Target, an ArsR family transcriptional regulator from Betaproteobacteria: MSEANLSTSSTAEASYEPWVSPDQAEVHFILERASRYFSLLAEPARLRILQAVCDKECSVQEIVGQTSLPQPNVSRHLSLLFNAGVLSRRRDGTFVFYKVSDPLVTQLCRTVCVHLATSALAKPSVV

Starting design, an 89-residue minibinder: PSTRDRALSIAEEMIEEFPEHFEGFEVSSLYNEFDEDDLLIFLQEDYLALAKNKENAPKARAFMKRKAEEVKNEDPELYKELMAAIKAS

Folding the sequences together gives this model.
């Protein structure tokens, strides 16, 4: 109703408004943000870090030990993930602990990894 | 220079002093990917990692103490954070 051009009643009745279709500029903005979000997953080292922290809060040392990545590279990837809002961190003295604050990223990674594993068993990739 | 600029300079020097620890690390990532808090965490965590390695520990402590003393008068809060990492080691 309110989606109709002449403004009908669909938005007036609830505490939230119905989805309003974005115009072309809003769609492009959303796609730009989605692109940056997917780029967070475009690095195997970041995926290994996300796996290490997906179930519990971890210290930097625990993440280094679990991923076997060099300490400075872990530091760089954690900074990127924190600044993107995927991880939160807290300081306890000089020790820093990270945990997932955006669970969508772990769900997406898990979904993709299951799909790829299933595809490899059925029809292994050539390259 | 800002606290970020001092922390960045110290991080660059740490990478030069401990090239094996930082092998393969892209130093350019420090310039636009790390804010002040990120650089402080970087310095503290990589110092603690260096200090756990018996081959690096005396040199790492001397480096960190020297850098802390260099900023003591001009940036007392950075000085305190660097000294806290030394005490934690």
């Amino acid at each position: 109703m309110s989606e109709a051009n002449l403004s009908t009643s669909s938005t007036a009745e609830a505490s939230y408004e119905p989805w309003v279709s974005p115009d072309q500029a809003e769609v492009h903005f959303i796609l730009e943000r989605a692109s940056r979000y997917f780029s967070l997953l475009a690095e195997p080292a970041r995926l290994r870090i996300l796996q290490a922290v997906c179930d519990k809060e971890c210290s930097v040392q625990e993440i280094v030990g679990q991923t076997s990545l060099p300490q400075p590279n872990v530091s760089r990837h954690l900074s990127l993930l924190f600044n993107a809002g995927v991880l939160s961190r807290r300081r306890d003295g000089t020790f820093v602990f990270y945990k997932v604050s955006d669970p969508l990223v772990t769900q997406l990674c898990r979904t993709v990894c299951v799909h790829l594993a299933t595809s490899a068993l059925a029809k292994p990739s050539v390259v | 220079p800002s606290t970020r600029d001092r922390a960045l300079s110290i991080a660059e020097e740490m990478i030069e002093e401990f090239p094996e620890h930082f092998e393969g690390f892209e130093v350019s990532s420090l310039y636009n990917e790390f804010d002040e808090d990120d650089l402080l965490i970087f310095l503290q965590e990589d110092y603690l990692a260096l200090a756990k390695n018996k081959e690096n520990a005396p040199k790492a402590r001397a480096f960190m103490k020297r850098k802390a003393e260099e900023v003591k008068n001009e940036d007392p809060e950075l000085y305190k954070e660097l000294m806290a990492a030394i005490k934690a080691s």

The site centered on a target helix carrying Q71, P72, S75, R76, S79, L80 and N83. Beside it lay V60 and Q61 on another helix, and strands bearing R89, R91, F95 and V96, with T94 in their connecting loop. The binder met this surface mainly through its third helix. All structures and binding outcomes here were predicted by computation, and none was measured. Each variant was compared with its parent, the best design up to that point.

## Variant 1: E45G and L48E

Binder E45 packed against target V60 and hydrogen-bonded to the backbone of V96, while binder L48 grazed target T94 and F95. With both replaced, the design ranked far lower and had no reliable docked structure. Glycine removes the side chain and tends to loosen helices, and glutamate puts charge beside an aromatic ring. Either could have been responsible.

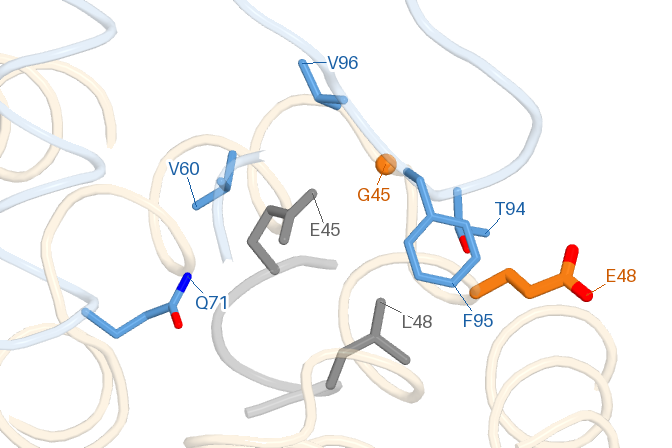
E45G and L48E, laid onto the parent's pose near target V60, T94, F95 and V96, with old side chains gray, new ones orange and target residues blue. Only one of the repeated predictions is pictured each time, with dashes for its possible hydrogen bonds; only those that persist from model to model count as bonds in the text.

## Variant 2: I41F

Binder I41, in the third helix, rested against target R89 and V96. Phenylalanine here ranked far lower, and the complex could not be modelled with confidence. The ring kept the position hydrophobic but may have been too bulky for the space against the strands.

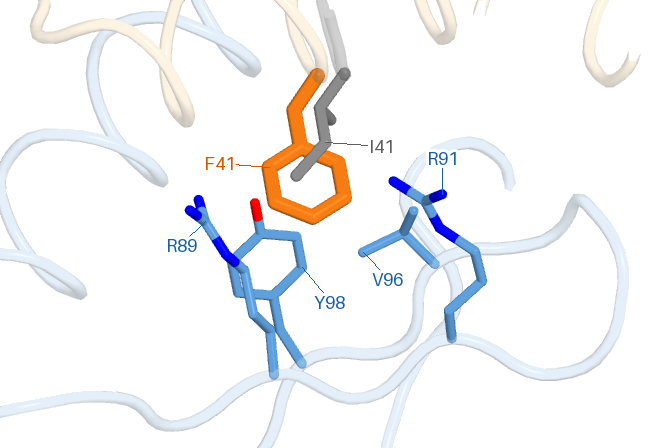
I41F beside target R89, R91, V96 and Y98.

## Variant 3: Q44M and E45F

Binder Q44 hydrogen-bonded to target R91, and its neighbor E45 reached target V60 and V96. Making both hydrophobic gave a far lower ranking and an uncertain placement. Neither new side chain can reproduce the original hydrogen bonding, a plausible cost, although their effects were not separated.

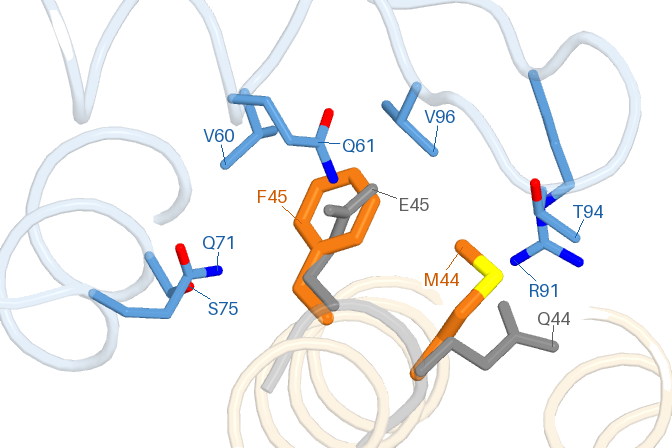
Q44M and E45F near target V60, R91, T94 and V96.

## Variant 4: I41D

Aspartate replaced the binder isoleucine that lay against target R89 and V96. This variant ranked far below the parent, with no dependable binding mode. Although an acid might pair with arginine, it offers little nonpolar surface to valine. Together with I41F, this suggested a need for a hydrophobic side chain of moderate size.

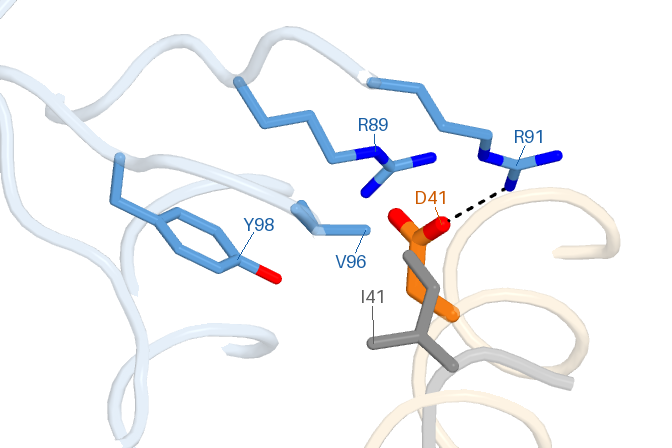
I41D among target R89, R91, V96 and Y98.

## Variant 5: K52E

Binder K52, farther along the third helix, hydrogen-bonded to target Q61. Reversing its charge left the ranking about level, and the parent was retained. E52 made only a glancing contact with Q61, so the original bond probably contributed little.

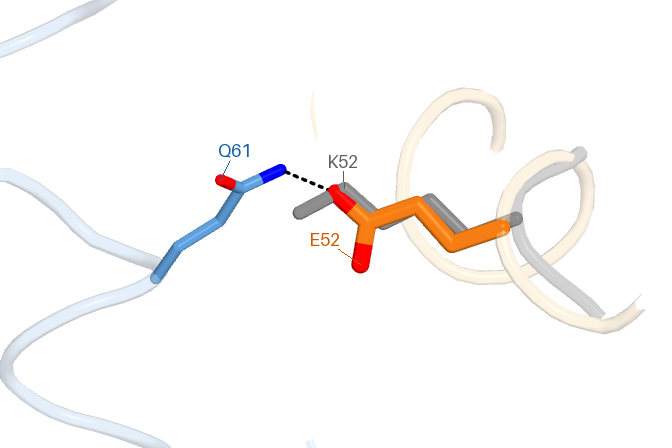
K52E next to target Q61.

## Variant 6: F22Q and A49E

F22, in a binder loop, packed against target P72, and binder A49 sat against target Q71. The double substitution ranked far lower and yielded no trustworthy complex. Losing the ring against proline or crowding Q71 with a longer, charged side chain could each account for this.

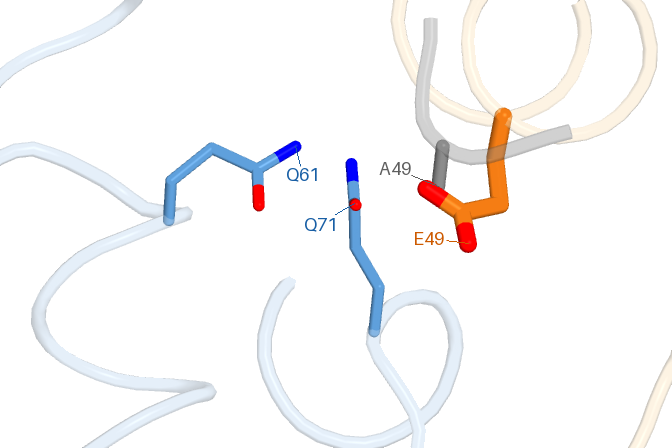
A49E near target Q61 and Q71.

## Variant 7: S29D and E45D

S29, in the binder's second helix, touched target R76, while binder E45 contacted target V60 and V96. With aspartate at both positions, the design fell far below the parent, and its docking was unresolved. D45 kept the charge but may have lacked glutamate's reach, though D29 could also have disturbed the packing around R76.

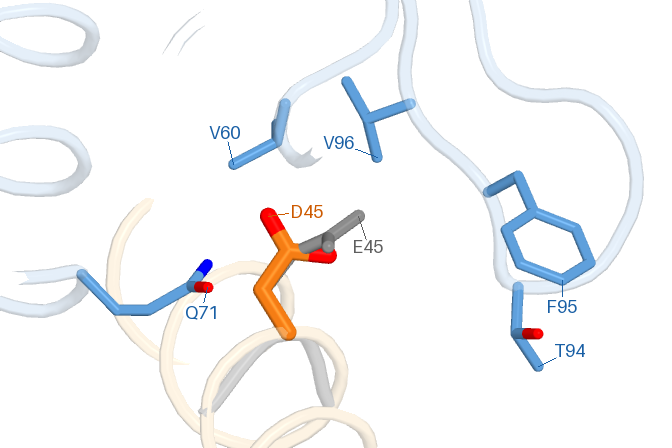
E45D, laid onto the parent's pose near target V60, Q71 and V96.

## Variant 8: Y31P and D37E

Binder Y31, in the second helix, had no persistent contact with the target. Binder D37, in the third, formed salt bridges with target R89 and R91. This variant ranked far higher and became the parent, carrying both substitutions forward.

P31 likewise made no lasting contact. E37 gave up the bridge to R91 but both paired with and packed against R89, and binder I41 gained packing against R91. The longer acid may have fitted the arginine better, or proline may have reshaped the binder locally. Neither was tested alone.

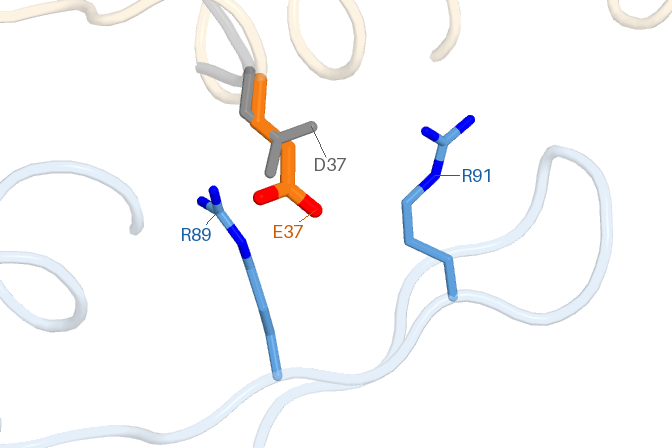
D37E beside target R89 and R91.

## Variant 9: F34Q

F34, in the loop before the binder's third helix, packed against target R76. Glutamine ranked lower than the new parent. It made no sustained target contact, binder S29 lost R76, and binder E33 lost both its salt bridge to R76 and its packing against target L80. An aromatic face suits arginine's flat, charged group, and this ring probably helped organize the surrounding contacts.

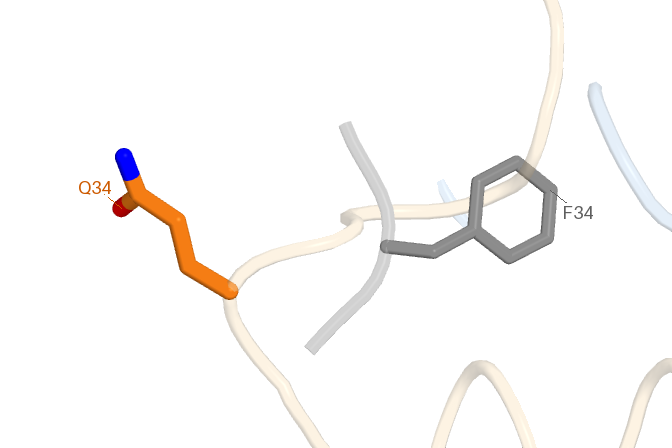
F34Q, with the parent binder laid onto the new pose and no target residue close enough to be drawn.

## Variant 10: A49S

Binder A49, which touched target Q71, was changed to serine. The ranking was essentially unchanged, so alanine stayed. S49 packed against the same glutamine, suggesting that a small side chain sufficed with or without a hydroxyl.

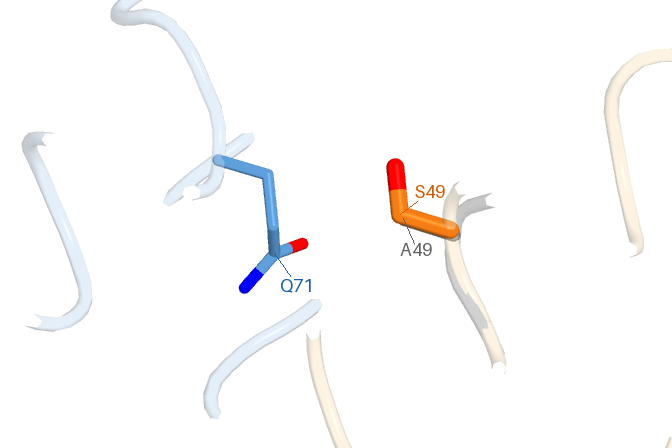
A49S against target Q71.

## Variant 11: F25Q

The binder's loop residue F25 lay across target P72 and R76. Its replacement by glutamine ranked far lower, leaving no credible docked arrangement. A flexible, polar side chain was probably a poor substitute for a broad nonpolar face against proline and arginine.

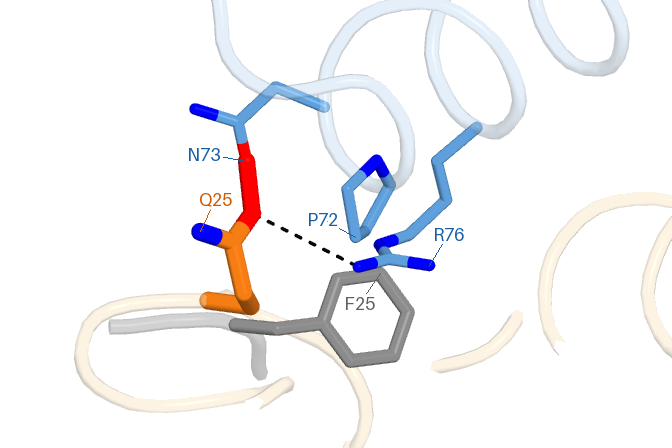
F25Q near target P72, N73 and R76.

## Variant 12: E45H

In the current parent, binder E45 packed against target V60. A lower ranking followed when histidine took its place. H45 touched V60 and V96 and hydrogen-bonded to the backbone of target T94. Elsewhere, however, binder H21 lost target Q71, I41 lost target R91, and K52 lost its bond to target Q61. Accommodating the ring may have shifted the binder enough to outweigh the local gains.

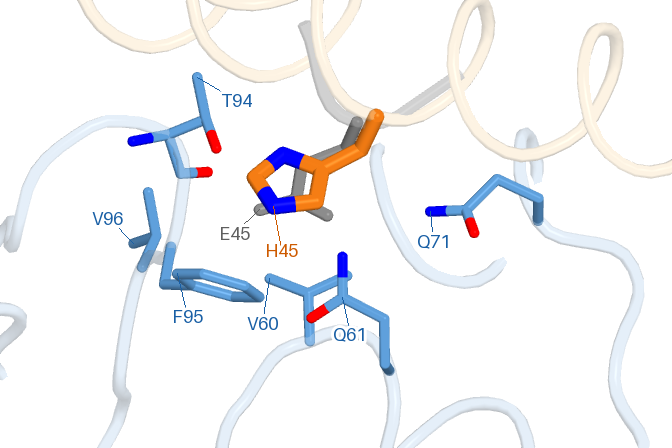
E45H among target V60, T94 and V96.

## Variant 13: E33D and Y47F

Binder E33 formed a salt bridge with target R76 and packed against L80, whereas binder Y47 had no consistent target contact. These conservative substitutions together ranked lower. D33 still touched L80 but lost the bridge, and F47 remained without a stable partner. The shorter acid was the more visible explanation, but an effect of F47 within the binder could not be excluded.

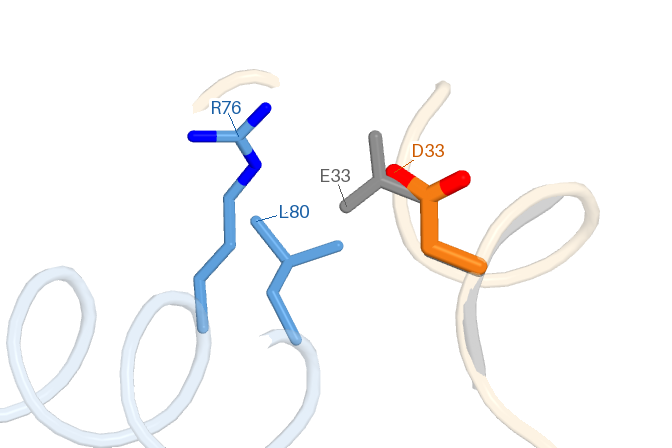
E33D beside target R76 and L80.

## Variant 14: F25Y

Tyrosine added a hydroxyl to binder F25, the ring against target P72 and R76. The variant ranked far lower. Y25 kept both contacts, but binder S29 lost target R76 and binder F42 lost target S75. These changes only partly explained so large a drop. As with glutamine, the position may have been intolerant of a polar group.

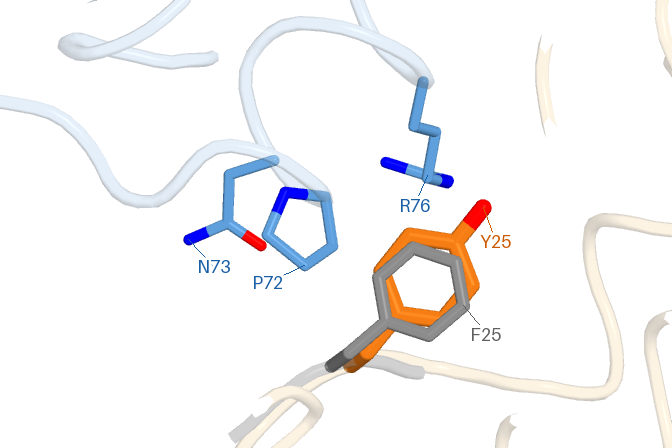
F25Y against target P72, N73 and R76.

## Variant 15: E45P

Proline replaced binder E45, the third-helix residue touching target V60. The design landed far lower in the ranking. P45 retained V60 and made a backbone hydrogen bond to target Q71, but binder S29 and E37 lost their packing against target R76 and R89, respectively. Proline lacks the amide hydrogen needed within a helix and may have distorted this one. Across the replacements tried, glutamate's length and flexibility seemed hard to match.

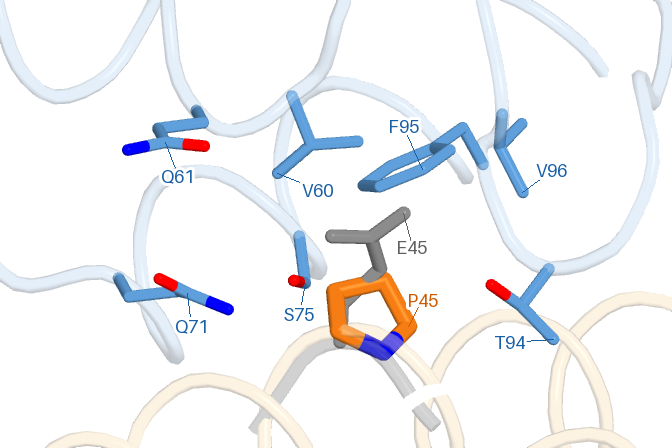
E45P near target V60, Q71 and V96.

## Variant 16: D46S

Binder D46 packed against target P72 and hydrogen-bonded to S75. Serine ranked higher and was kept. S46 hydrogen-bonded to target Q71 instead, and binder H21 exchanged its packing against Q71 for a hydrogen bond. Binder Q44 and L48 gained packing against target T94 and F95, respectively, while binder A88 lost T94. A smaller, neutral side chain may have let the helix settle more comfortably.

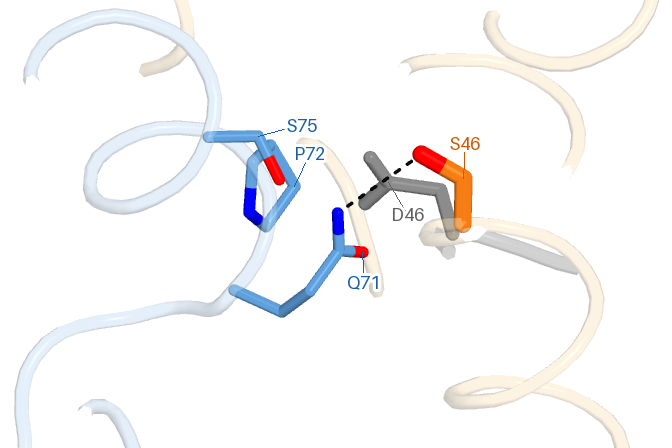
D46S beside target Q71, P72 and S75.

## The resulting design

The best design carried Y31P, D37E and D46S. It ranked far higher than the start and had a confidently predicted interface.

Final sequence: PSTRDRALSIAEEMIEEFPEHFEGFEVSSLPNEFDEEDLLIFLQESYLALAKNKENAPKARAFMKRKAEEVKNEDPELYKELMAAIKAS

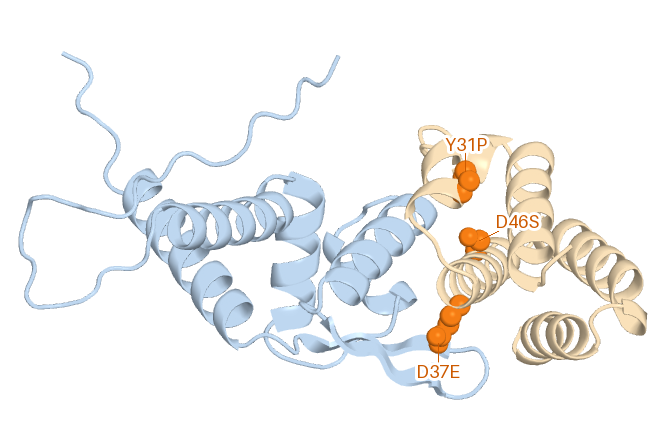
The whole final complex, with the target pale blue, the binder pale orange and the side chains that differ from the start as orange spheres.

For this target, the predictions favored phenylalanine at binder positions 25 and 34, covering target P72 and R76, and isoleucine at 41 against target R89, R91 and V96. They also favored glutamate at binder position 45 beside target V60 and S75, and serine at 46 facing target Q71. Binder position 49 accepted alanine or serine, and 52 tolerated either charge.

Acids faced the target's arginines, with binder E33 at R76, E37 and D38 at R89, and E81 at R91. Support for the longer acids at 33 and 37, like that for P31, came only from paired substitutions. Binder D38, E81 and F42, the last packed against target P72 and S75, were never varied.

The predictions argued against polar groups at binder position 25, loss of the ring at 34, an aromatic or acidic residue at 41, and histidine or proline at 45.